# Substitutions in a minibinder against antibiotic biosynthesis monooxygenase

The target is an antibiotic biosynthesis monooxygenase from Actinomycetota, or possibly one domain of it.

Target sequence: MTVVLAVTWVAREGEGDAVAALLRQLMPLSRAEPGCLQYDAHRDPEEPNTFFLFERYADDDALDAHSGSDYFRELVLGQALPLLASRQRTTLTPLT

Starting binder sequence: SEEEKKKELMAAYKEASRLKDMAKKLAGDKAKAEEIKKRLAELVKIIKKYDPGFSAEKLIKKIKGADAEGLIKVAGKLQRAIVDLLQ

Backbone model:
């Protein structure tokens, strides 16, 4: 079953541009995964430290592969998380 | 402390990555397979420490009977569980 994630990242004061740069790297790497159906990052024009990510994976194994990738470890865990004031993730079910 | 939790979980994530790579190269080595199983079971205990609802018992049983592909999948599941705790 498709896994759908709505994710909000809020960068720490002064770190918005650094987070944006990391997301620009993450988008093509994530989209290159066979099981990643969609990975789109957005920046809130009214709150430049706030970002919205919309992600879709073919199944749980695909999300596991994303979470376990070397680039996820380096870019998300190693670089992005220290720059974030908050992170919120909601798992969604598509309306059919 | 929160800092110690994060440090331990990051170390566990890296160990899971290493065990996944070892399982990919297993080539029927039974002694190496048993080493991987033992170390994966230790990671399950670390996750259970920070997530009491984690289904450790079921995963330990799965690890005991796993072939190389099964060990790779378990390592991936542990990495995702760790990521969920690191939020």
């Amino acid at each position: 079953m498709t896994v759908v994630l709505a994710v909000t990242w809020v960068a720490r004061e002064g770190e918005g541009d650094a987070v944006a740069a990391l997301l620009r790297q993450l988008m093509p790497l994530s989209r290159a995964e066979p099981g990643c159906l969609q990975y789109d990052a957005h920046r809130d024009p009214e709150e430049p430290n706030t970002f919205f990510l919309f992600e879709r994976y073919a199944d749980d194994d695909a999300l596991d592969a994303h979470s376990g990738s070397d680039y996820f470890r380096e870019l998300v865990l190693g670089q992005a998380l220290p720059l974030l004031a908050s992170r919120q993730r909601t798992t969604l079910t598509p309306l059919t | 402390s929160e800092e110690e939790k994060k440090k331990e979980l990051m170390a566990a994530y890296k160990e899971a990555s290493r065990l996944k790579d070892m399982a990919k190269k297993l080539a029927g080595d039974k002694a190496k397979a048993e080493e991987i199983k033992k170390r994966l079971a230790e990671l399950v205990k670390i996750i259970k420490k920070y997530d009491p609802g984690f289904s450790a018992e079921k995963l330990i049983k799965k690890i005991k009977g796993a072939d190389a592909e099964g060990l790779i999948k378990v390592a991936g599941k542990l990495q995702r569980a760790i990521v969920d705790l690191l939020q």

All structures and binding effects described here are computed predictions, not experimental measurements.

## Glycine 76 to tyrosine

Changing binder glycine 76 to tyrosine is predicted to strongly favor binding. Gly76, on helix 4, only grazes target Asp64, whereas tyrosine packs against target Asp64, Ala65 and Gly68. The ring probably covers surface that glycine, lacking a side chain, leaves open. This variant becomes the template, the best design so far and the basis for further substitutions.

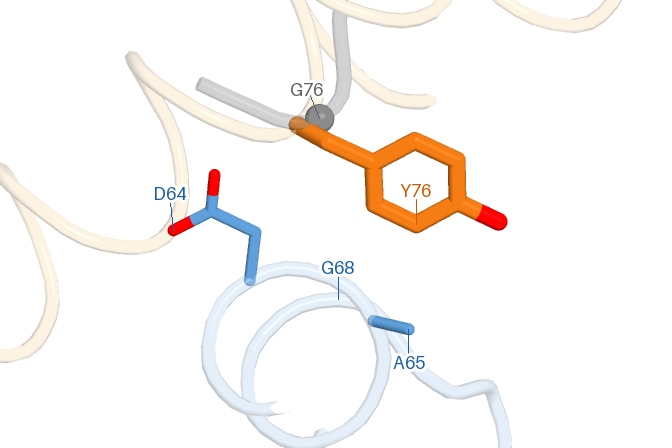
Glycine 76 (gray) to tyrosine (orange), with target Asp64, Ala65 and Gly68 (blue). Dashes in these pictures mark polar contacts in a single prediction; the text goes by what most predictions agree on, which may be fewer bonds.

## Lysine 14 to aspartate and glutamine 79 to histidine

With lysine 14 to aspartate and glutamine 79 to histidine, the variant is a weaker predicted binder than the template. Binder Asp14 gains a salt bridge to target Arg73, but His79 only brushes target Ser67 and Gly68. The pose shifts, adding contacts through binder Met10 and Leu86 while costing Lys20, Lys73 and Tyr76 some of theirs. Neither substitution is kept.

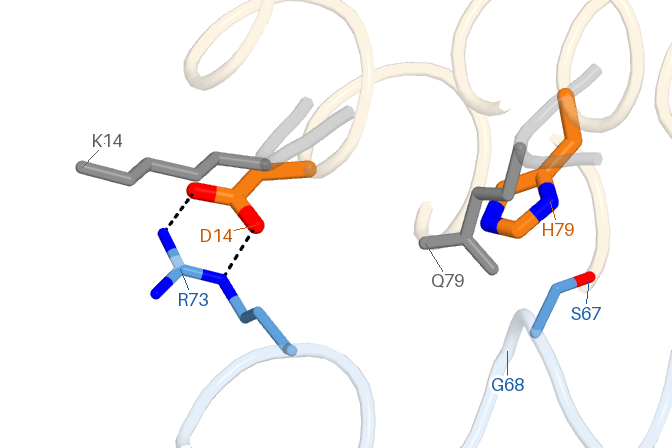
Lysine 14 to aspartate and glutamine 79 to histidine, with target Ser67, Gly68 and Arg73.

## Glutamine 79 to histidine

The modelled interface for glutamine 79 to histidine alone is far worse than the template's. Binder Gln79 rests against target Gly68, but with histidine no reliable binding pose emerges. The rigid ring may fit this spot less well than a flexible amide. Gln79 stays.

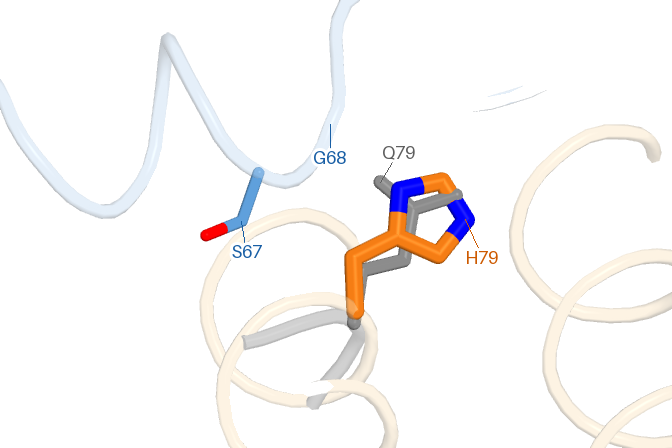
Glutamine 79 to histidine, with target Ser67 and Gly68.

## Valine 83 to phenylalanine

Valine 83 to phenylalanine decreases predicted binding. Binder Val83 packs against target Phe72; phenylalanine also reaches target Val76, Leu77, Leu81 and Arg87, and its backbone hydrogen-bonds to the last. These contacts do not explain the decline, a reminder that touching more surface need not help. Valine is retained.

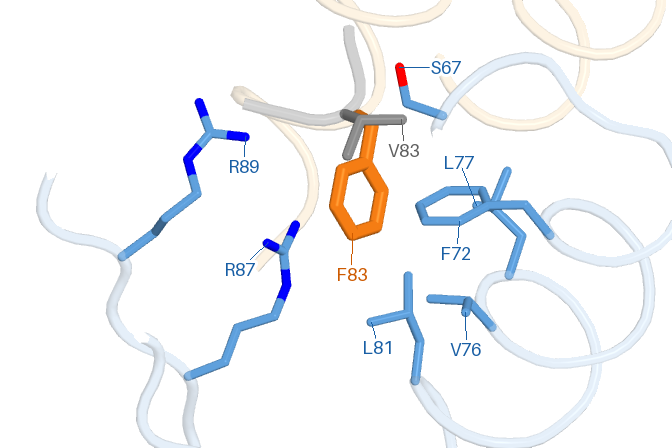
Valine 83 to phenylalanine, with target Phe72, Val76, Leu77, Leu81 and Arg87.

## Leucine 86 to alanine

Leucine 86 to alanine appears highly unfavorable to predicted binding. Binder Leu86 lightly touches target Leu77, while alanine makes no lasting contact, and the salt bridge from binder Lys73 to target Asp61 disappears. Leucine, which is kept, may help seat helix 4 more than its light contact suggests.

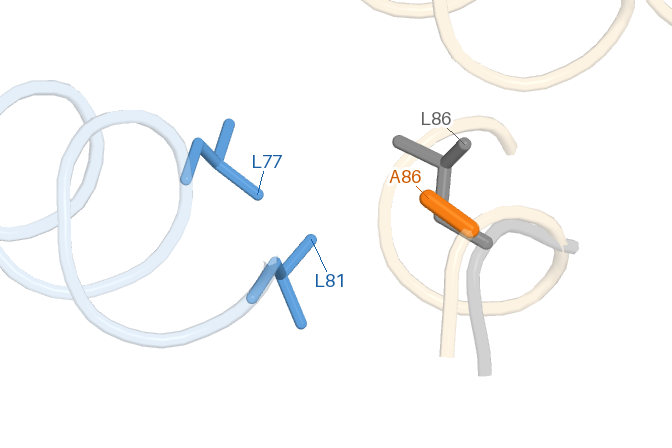
Leucine 86 to alanine, with target Leu77 and Leu81.

## Glutamine 79 to lysine and arginine 80 to methionine

A binder with glutamine 79 to lysine and arginine 80 to methionine is expected to be far weaker than the template. Binder Arg80 forms salt bridges with target Asp60 and Asp64, which uncharged methionine cannot do. That may be why the variant has no dependable pose, although Lys79 could also contribute. Both are discarded.

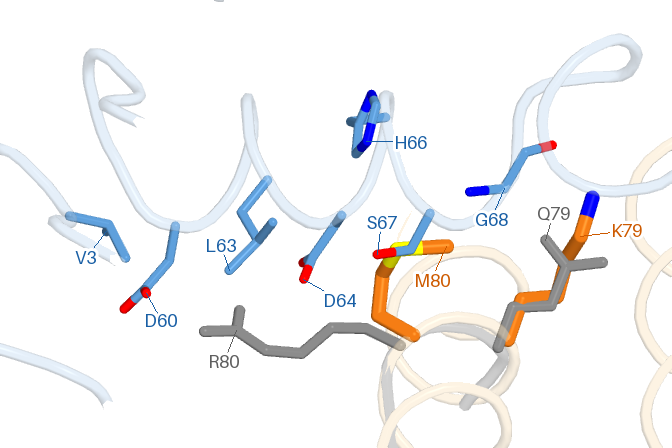
Glutamine 79 to lysine and arginine 80 to methionine, overlaid on the template's pose, with target Asp60, Asp64 and Gly68.

## Lysine 20 to glutamate and arginine 80 to tyrosine

The computed interface for lysine 20 to glutamate with arginine 80 to tyrosine is much poorer than the template's. Binder Lys20 donates a hydrogen bond to the backbone of target Gly68, a role glutamate cannot fill. Both substitutions remove positive charge facing a partly acidic site, plausibly explaining why the variant cannot be placed reliably. The template stands.

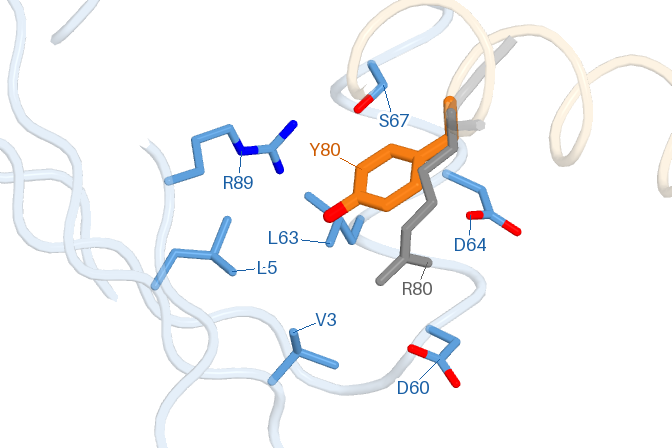
Arginine 80 to tyrosine, overlaid on the template's pose, with target Asp60, Leu63 and Asp64.

## Methionine 10 to isoleucine and glutamine 79 to arginine

Methionine 10 to isoleucine with glutamine 79 to arginine sharply decreases predicted binding. In the template, binder Met10 lies against target Leu77 and Gln79 against target Gly68. The variant has no trustworthy pose to show which change matters, and both are dropped.

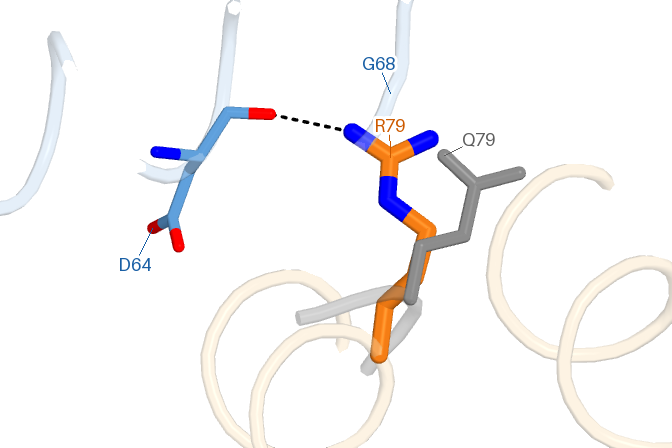
Glutamine 79 to arginine, with target Asp64 and Gly68.

## Glutamine 79 to leucine and glutamine 87 to lysine

Placed in the template, glutamine 79 to leucine and glutamine 87 to lysine are predicted to be very unfavorable. Binder Leu79 still meets target Gly68, but Lys87 only skims target Arg87 and Arg89, whereas Gln87 packs against the former. Repulsion between positive charges is a possible cause, though neither substitution is isolated. Both glutamines stay.

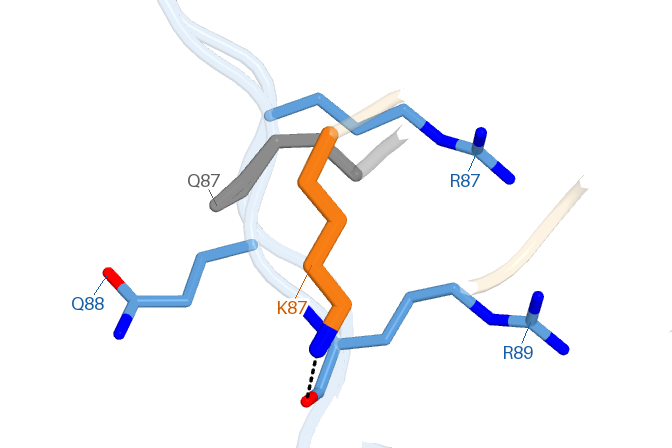
Glutamine 87 to lysine, with target Arg87, Gln88 and Arg89.

## Methionine 10 to glutamine

Methionine 10 to glutamine gives a weaker predicted binder than the template. Packing against target Leu77 dwindles to a glancing touch, and a new hydrogen bond from the backbone of binder Leu86 to target Arg87 does not compensate. A polar amide probably suits the target's leucine less well than methionine, which remains.

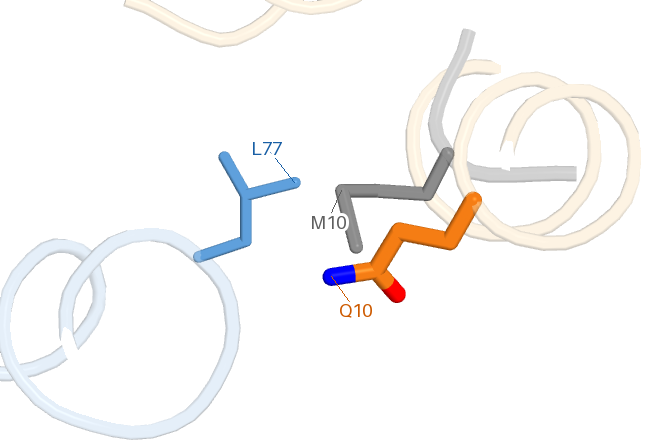
Methionine 10 to glutamine, with target Leu77.

## Lysine 14 to aspartate and glutamate 35 to lysine

The modelled interface for lysine 14 to aspartate with glutamate 35 to lysine is far better than the template's. Binder Lys14 has no stable partner, but Asp14 forms a salt bridge with target Arg73, against which binder Met10 now also packs. Binder position 35 makes no steady contact either way. The new charge pair is the likelier cause, although Lys35 may help indirectly. Both substitutions enter the template.

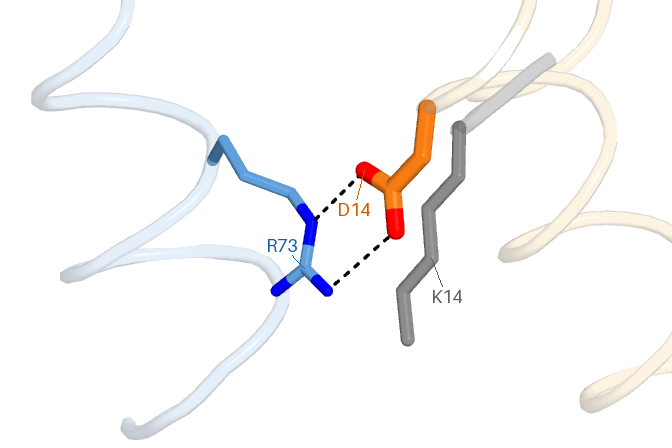
Lysine 14 to aspartate, with target Arg73.

## Lysine 58 to serine

Lysine 58 to serine brings essentially no change in predicted binding. At this position on binder helix 3, neither side chain engages the target. The template keeps lysine.

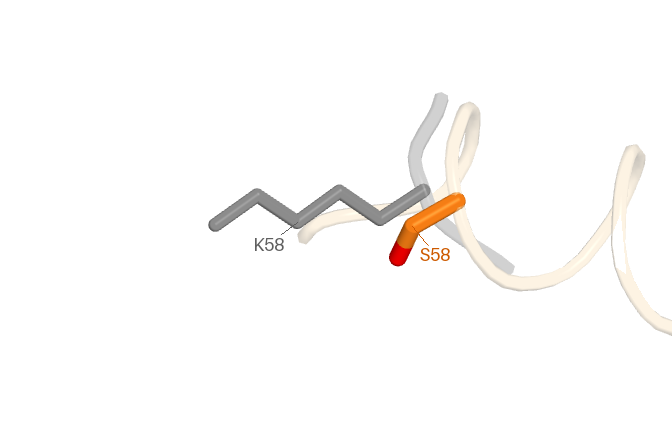
Lysine 58 to serine, with no target residue near enough to draw.

## Tyrosine 13 to lysine and tyrosine 76 to histidine

Tyrosine 13 to lysine with tyrosine 76 to histidine is predicted to be severely unfavorable. Binder Tyr13 hydrogen-bonds to the backbone of target Ser67 and packs against target Arg73 and Leu77. Lysine may repel that arginine, while histidine offers less packing surface than binder Tyr76. No credible pose emerges, and both tyrosines are retained.

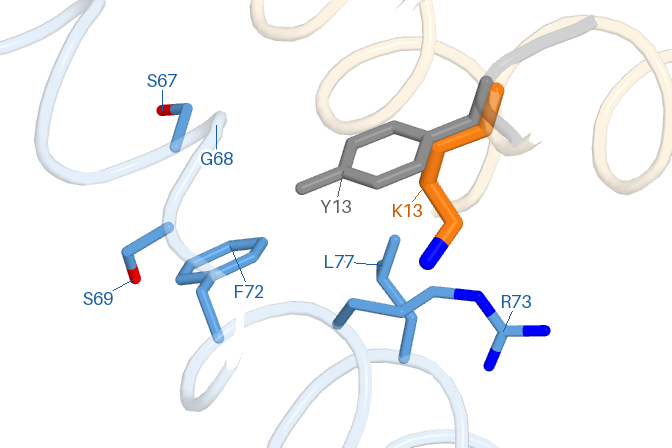
Tyrosine 13 to lysine, overlaid on the template's pose, with target Ser67, Arg73 and Leu77.

## Leucine 59 to methionine and lysine 77 to arginine

With leucine 59 to methionine and lysine 77 to arginine, expected binding is comparable to the template's. Binder position 59 stays out of the interface. Binder Arg77 preserves lysine's salt bridge to target Asp64 and adds one to target Asp61, perhaps gaining little because binder Lys73 already pairs there. Neither is adopted.

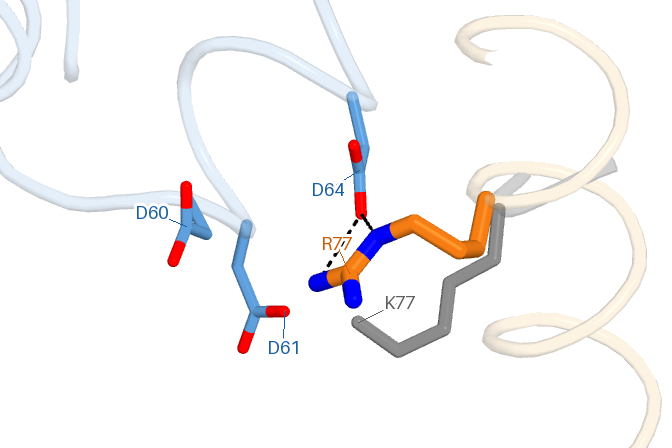
Lysine 77 to arginine, with target Asp60, Asp61 and Asp64.

## Lysine 62 to arginine and glutamine 79 to histidine

The computed interface for lysine 62 to arginine with glutamine 79 to histidine is worse than the template's. Binder position 62 has no steady partner, and His79 still packs against target Gly68, so the contacts offer no explanation. The earlier histidine variants cast suspicion on position 79. The template is unchanged.

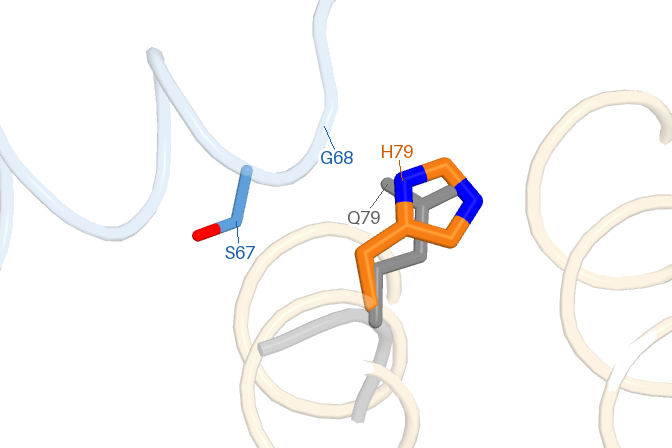
Glutamine 79 to histidine, with target Ser67 and Gly68.

## Lysine 6 to alanine and aspartate 84 to asparagine

Lysine 6 to alanine with aspartate 84 to asparagine greatly decreases predicted binding. Binder position 6 does not engage the target, but neutral Asn84 reduces the salt bridge with target Arg89 to a hydrogen bond. Binder Lys77 also loses its bridge to target Asp64. Lost charge pairing is the probable cause, and neither substitution is kept.

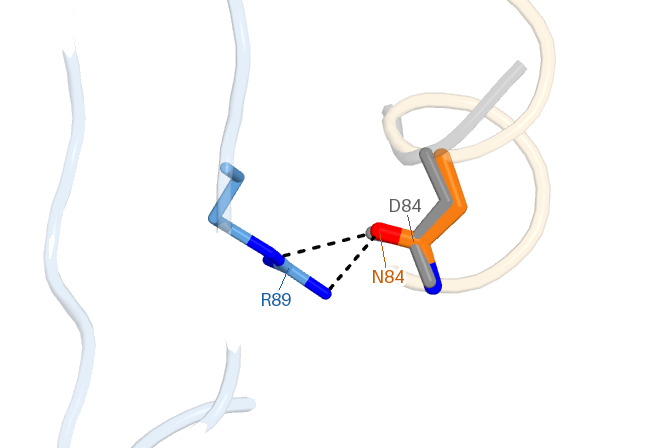
Aspartate 84 to asparagine, with target Arg89.

## The resulting design

The best design carries glycine 76 to tyrosine, lysine 14 to aspartate and glutamate 35 to lysine. It is predicted to bind far better than the starting design, with a confidently modelled interface.

Final binder sequence: SEEEKKKELMAAYDEASRLKDMAKKLAGDKAKAEKIKKRLAELVKIIKKYDPGFSAEKLIKKIKGADAEGLIKVAYKLQRAIVDLLQ

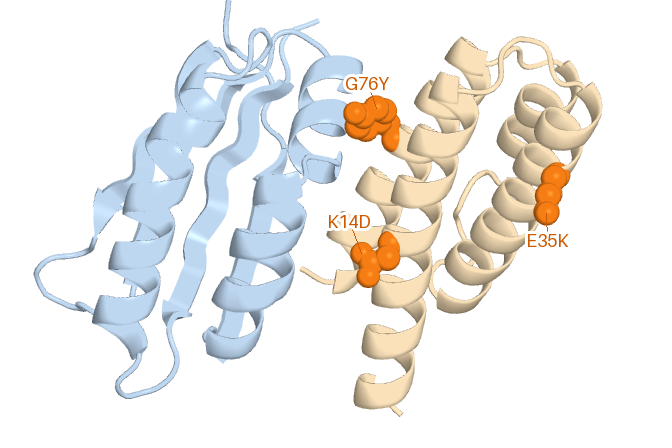
The final complex, with the target pale blue, the binder pale orange and the substituted side chains as orange spheres.

## What the predictions favor

The predictions favor an interface carried by binder helices 1 and 4, with charges matched locally. Positive side chains at binder positions 73, 77 and 80 face target Asp60, Asp61 and Asp64, while aspartates at 14 and 84 pair with target Arg73 and Arg89.

Packing is best served by tyrosines at binder positions 13 and 76, and by hydrophobic Met10, Val83 and Leu86 around target Phe72 and Leu77. Binder Lys20 and Gln79 meet target Gly68, and every variant that replaces Gln79 fares worse.

The changes to avoid in the binder are phenylalanine at 83, alanine at 86 and a polar amide at 10. Paired substitutions also argue, less directly, against removing the charges at 20, 80 or 84, replacing the tyrosines, or placing lysine beside the target's arginines.